The target is the flagellar export chaperone FliS from Pelagibius: MTQSYNALSAYKAASKMVSSLGAVVLLYDAMIKEVAEAKTAIEEGRIEDRFNATQKACKILVGLQSHLDFDKGGDVSLMLDQFYHTIFRDLQQVNMKNSAKGCDEIITALSEVRTSWSELAKNEQRTGSADGKPRQAQAAQEPEKPVDISSLTLSI

The starting binder is a nanobody, numbered sequentially along its chain: DVQLVESGGGLVQPGGSLRLSCAASGFTFSNYIMGWFRQAPGKEREFIGAITSSGSSSWYAYSEKGRFTISRDNSKNTLYLQMNSLRPEDTAVYYCAAFRLLTSLGRPTLYWGQGTLVTVSS

Nothing here is measured in a lab: structures and outcomes alike are computer predictions.

If we swap in the binder variant F99N, R100S, L101N, does it hold the target any differently? Not really; predicted binding is about the same. In the binder's CDR3 loop, N99 keeps target M79 but loses V76, and N101 gives up close contact with target S116 and L120. Position 100 only grazes the target either way. The contacts do not explain why losing two hydrophobic side chains costs so little. The starting design remains the current lead.

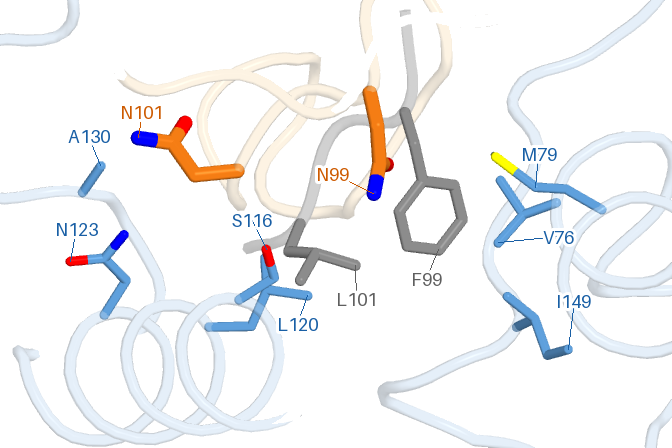
F99N and L101N near target V76, M79, S116 and L120, with old side chains gray, new ones orange and target residues blue. In every panel, a dashed line is a polar contact in that particular model; only those that persist from model to model count as bonds in the text.

Do S54L, L101I, L105I and T109L sacrifice binding strength? No, predicted strength is preserved. Binder L54 keeps the backbone hydrogen bond to target E112, with packing in place of serine's side-chain bond. Binder I101 trades target S116 and L120 for W117, while binder I105 and L109 make no lasting contact. These exchanges may roughly cancel, and none is kept.

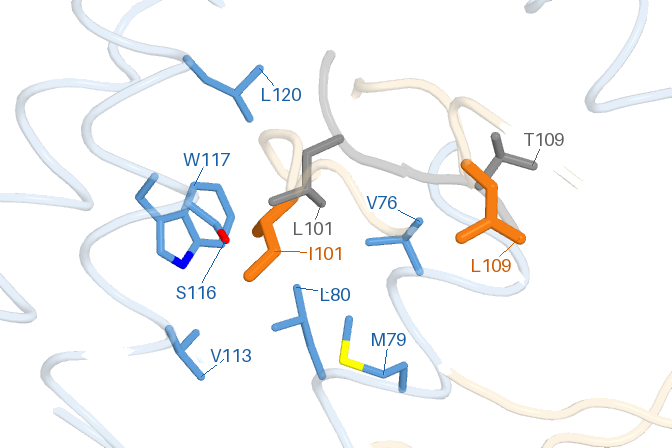
L101I and T109L with target V76, S116, W117 and L120.

Is the T103A, R107L, Y111R variant an improvement or a regression over the current lead? A regression in predicted binding. Uncharged leucine cannot keep binder R107's salt bridge to target D148, and as the pose shifts, binder L110 leaves target D75 and V76. Either loss could matter, whereas binder positions 103 and 111 have little contact to lose.

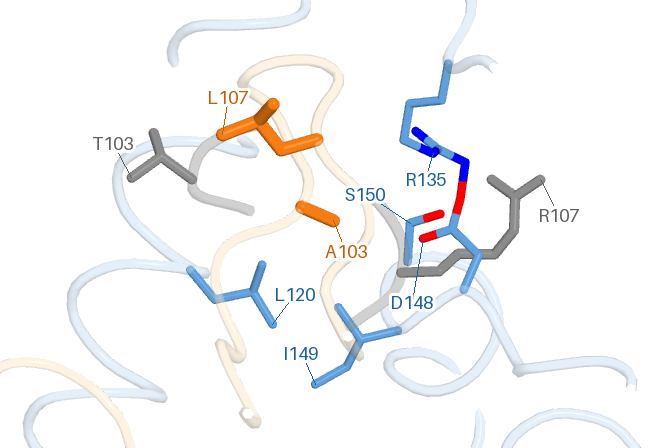
T103A and R107L with target R135 and D148, the old binder overlaid on the new pose.

Briefly, what do Y32F, S54A, S57L and L110K do to binding? They are predicted to improve it, making this the current lead. Binder S57 meets only target A109, but the larger leucine also reaches F83 and T86, a plausible hydrophobic gain. Binder A54 retains the backbone bond to target E112, and position 32 stays out of contact. Binder K110 loses leucine's packing against target D75 and V76, so not every replacement necessarily helps.

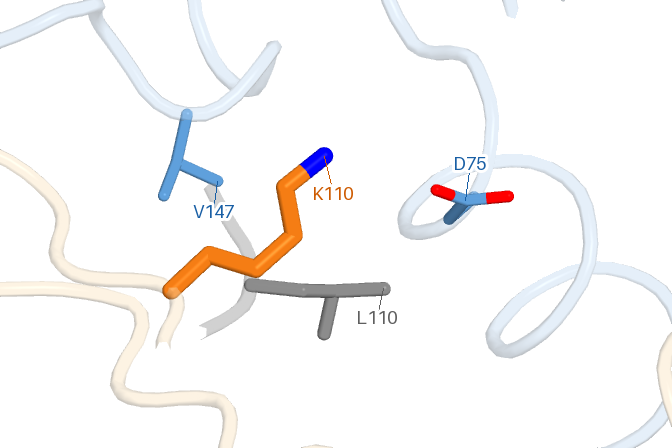
L110K with target D75 and V147, the old binder overlaid on the new pose.

How do A54S and F99S change affinity for the target? They are predicted to lower it sharply, leaving no reliable pose to inspect. A54S restores a serine that the starting design accommodates, so suspicion falls on F99S, which removes a ring resting against target V76 and M79.

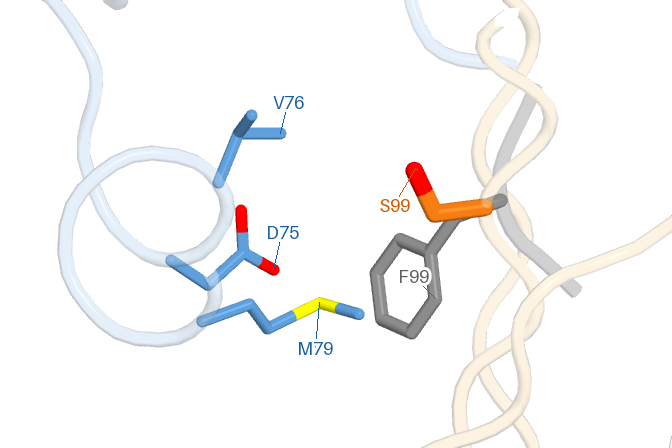
F99S with target D75, V76 and M79.

If we swap in F99S with S104A, does the binder hold on any differently? Yes, its predicted hold weakens. Binder S99 leaves target V76 and M79 for I156 in a shifted pose, while binder A104 only brushes target W117. Serine may be too small for the original site, although the earlier tolerance of F99N suggests that a ring is not essential.

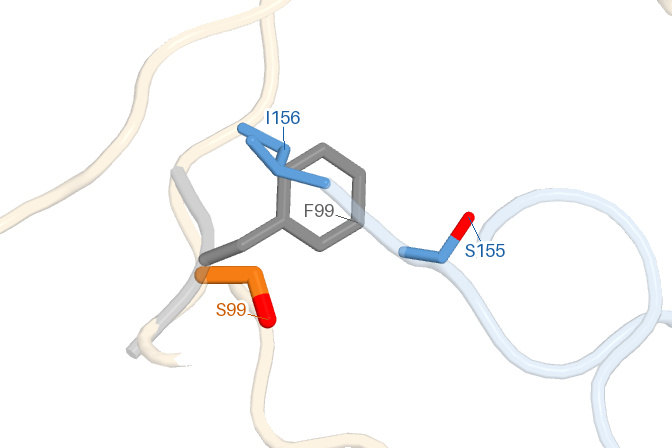
F99S with target S155 and I156, the old binder overlaid on the new pose.

Do T52R, A54Q, S56K and S104H sacrifice binding strength? Yes, predicted strength falls steeply, and no trustworthy pose emerges. In the current lead, CDR2 residues T52, A54 and S56 all hydrogen-bond to target E112, while binder S104 makes no steady contact. Positive charges might seem suited to a glutamate, but these long side chains probably crowd a site built from short ones.

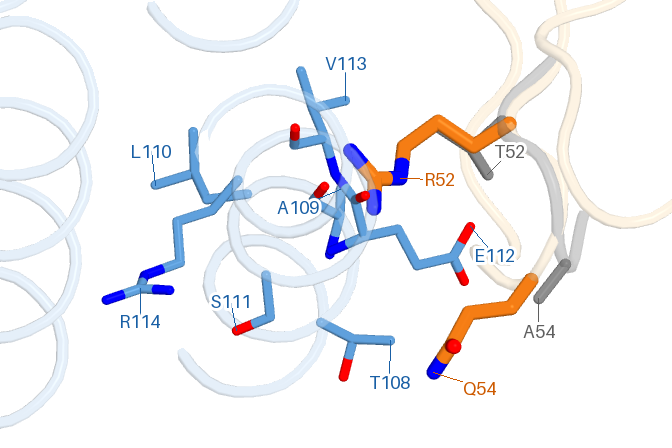
T52R and A54Q around target E112, the variant overlaid on the earlier design's pose.

Is the L102A, K110L variant an improvement or a regression? A large improvement in predicted binding, and it becomes the current lead. The restored binder L110 again lies against target D75 and V76, and binder A102 settles onto target L120, which the bulkier leucine only skims. Closer nonpolar packing is a likely reason, though neither replacement is tested alone.

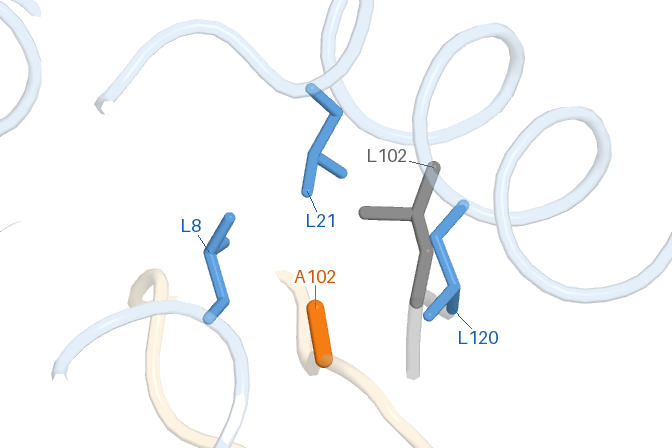
L102A with target L8, L21 and L120, the old binder overlaid on the new pose.

In short, what do N31Y, T52L and S53K do to binding? They severely impair it in the prediction. Binder Y31 loses a backbone hydrogen bond to target S116, and binder L52 lacks the hydroxyl that bonds to target E112. Binder K53 gains a backbone bond to that glutamate, but A54 loses its own, and binder I33 leaves target M79 and V113. Added bulk seems to unseat both loops.

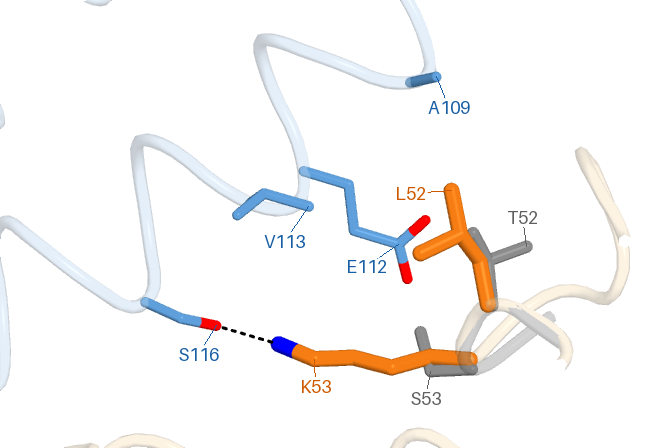
T52L and S53K with target A109 and E112, the old binder overlaid on the new pose.

How do T52S, R100G and T109K change affinity? They are predicted to raise it, and all three enter the current lead. Binder S52 keeps a hydroxyl bonded to target E112. Where R100 has no stable contact, binder G100 forms backbone hydrogen bonds with target L120 and N123, perhaps because glycine lets the loop bend closer. Binder K109 merely grazes target V76. In the shifted pose, binder N31 and F32 gain packing against target E119, while binder L101 leaves target S116 and W117.

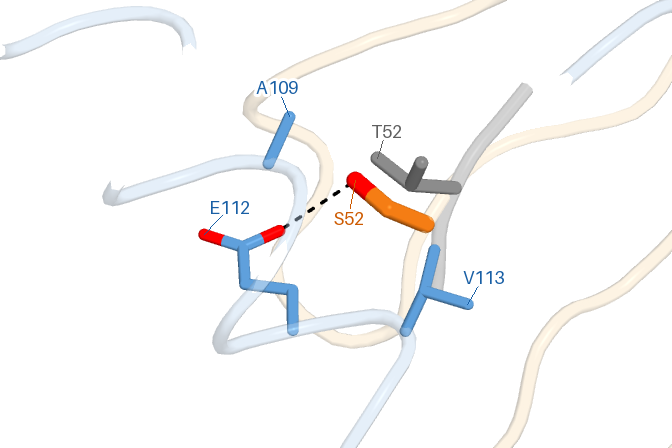
T52S with target A109, E112 and V113.

If we swap in F32Y, I33F and K109G, does the binder hold on any differently? Yes, its predicted hold is far weaker, with no dependable pose. In the current lead, binder I33 fits among target M79, V113 and S116, where phenylalanine may be too large. However, the added hydroxyl at binder position 32, beside target E119, or extra flexibility from glycine could also contribute.

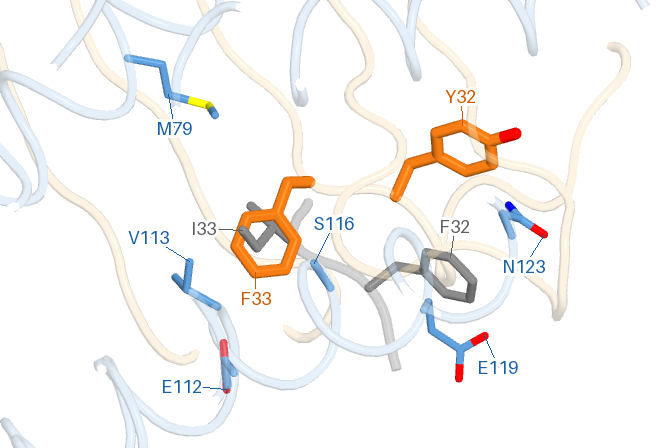
I33F and F32Y with target M79, V113, S116 and E119.

Do S53P, A54S and K109R sacrifice binding strength? Yes, computed strength drops. Proline removes binder S53's hydrogen bond to the backbone of target E112. Binder S54 adds a bond to that residue, but neighbouring G55 and S56 lose their backbone bonds to it, suggesting that proline distorts the loop. Binder position 109 remains marginal.

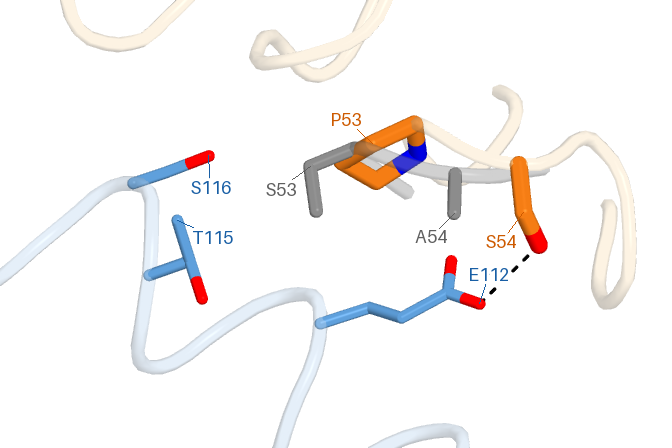
S53P and A54S with target E112, T115 and S116.

Is the N31S, S53P, L101N variant an improvement or a regression? A regression in modelled binding. Binder S31 keeps the backbone bond to target S116 but loses asparagine's contacts with T115 and E119, probably for lack of reach. With P53, the binder again loses hydrogen bonds to target E112. Binder position 101 makes only glancing contact before and after.

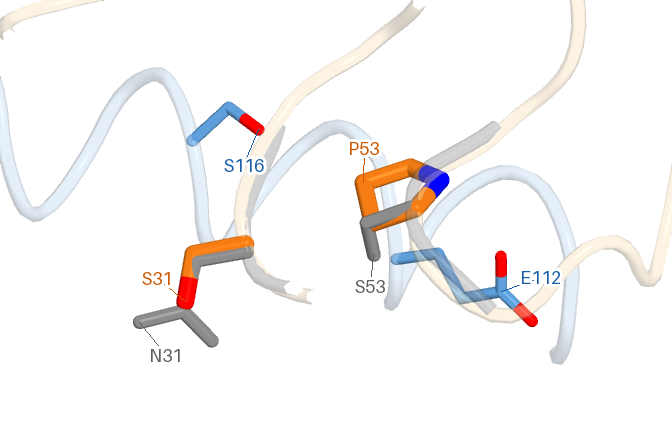
N31S and S53P with target E112 and S116, the old binder overlaid on the new pose.

Briefly, what do N31S, S53P, F99S and A102L do to binding? They are predicted to impair it greatly. The losses at binder positions 31 and 53 recur. In addition, binder F99 by now touches target V76, M79, S116, W117 and L120, of which serine keeps only M79. Binder L102 lightly brushes that patch, apparently too loosely to compensate.

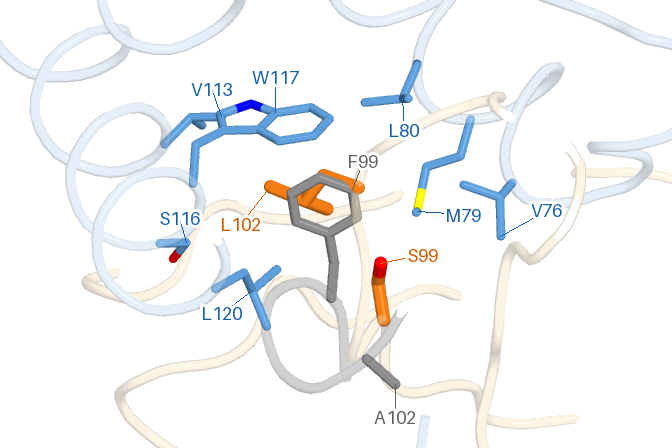
F99S and A102L with target V76, M79, W117 and L120.

How do S53M and L101Y change affinity? They are predicted to lower it greatly, and the current lead stands. Methionine cannot reproduce binder S53's hydroxyl bond to target E112, and tyrosine adds bulk near target L120 and N123. Without a credible pose, the cause remains uncertain.

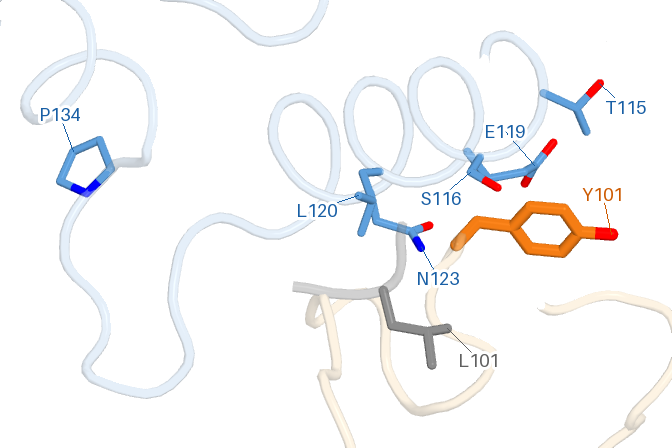
L101Y with target E119, L120 and N123.

The best design overall, predicted to bind far better than the start, carries Y32F, T52S, S54A, S57L, R100G, L102A and T109K: DVQLVESGGGLVQPGGSLRLSCAASGFTFSNFIMGWFRQAPGKEREFIGAISSAGSLSWYAYSEKGRFTISRDNSKNTLYLQMNSLRPEDTAVYYCAAFGLATSLGRPKLYWGQGTLVTVSS

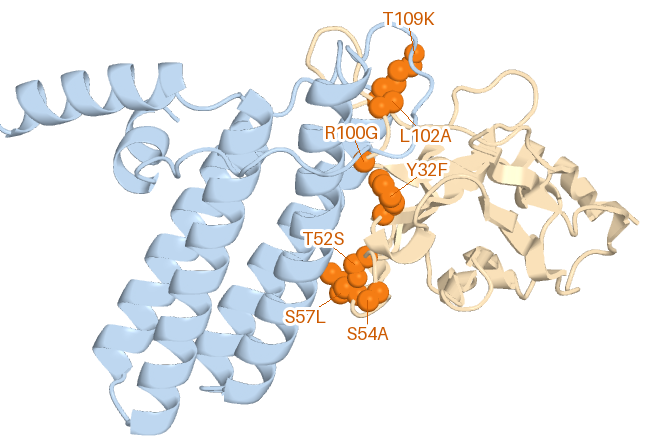
The final complex, with the target pale blue, the binder pale orange and side chains that differ from the start as orange spheres.

The predictions favor a binder that surrounds target E112 with small CDR2 residues: hydroxyls at positions 52, 53 and 56, and backbone hydrogen bonds from A54 and G55. They also favor hydrophobic cover for the target's helices, with binder I33, F47, W59 and F99 around target M79, binder L57 against target F83, and binder L110 against target V76. Binder N31 supplies a polar amide for target E119, and framework R45 a positive charge for target D75. Small residues at binder positions 100 and 102 appear to suit the approach to target L120.

Because the replacements come in groups, individual blame is an inference. Still, the predictions argue against long side chains at binder positions 52, 53 and 56, even positively charged ones, and against proline at 53, an aromatic ring at 33 or serine at 99.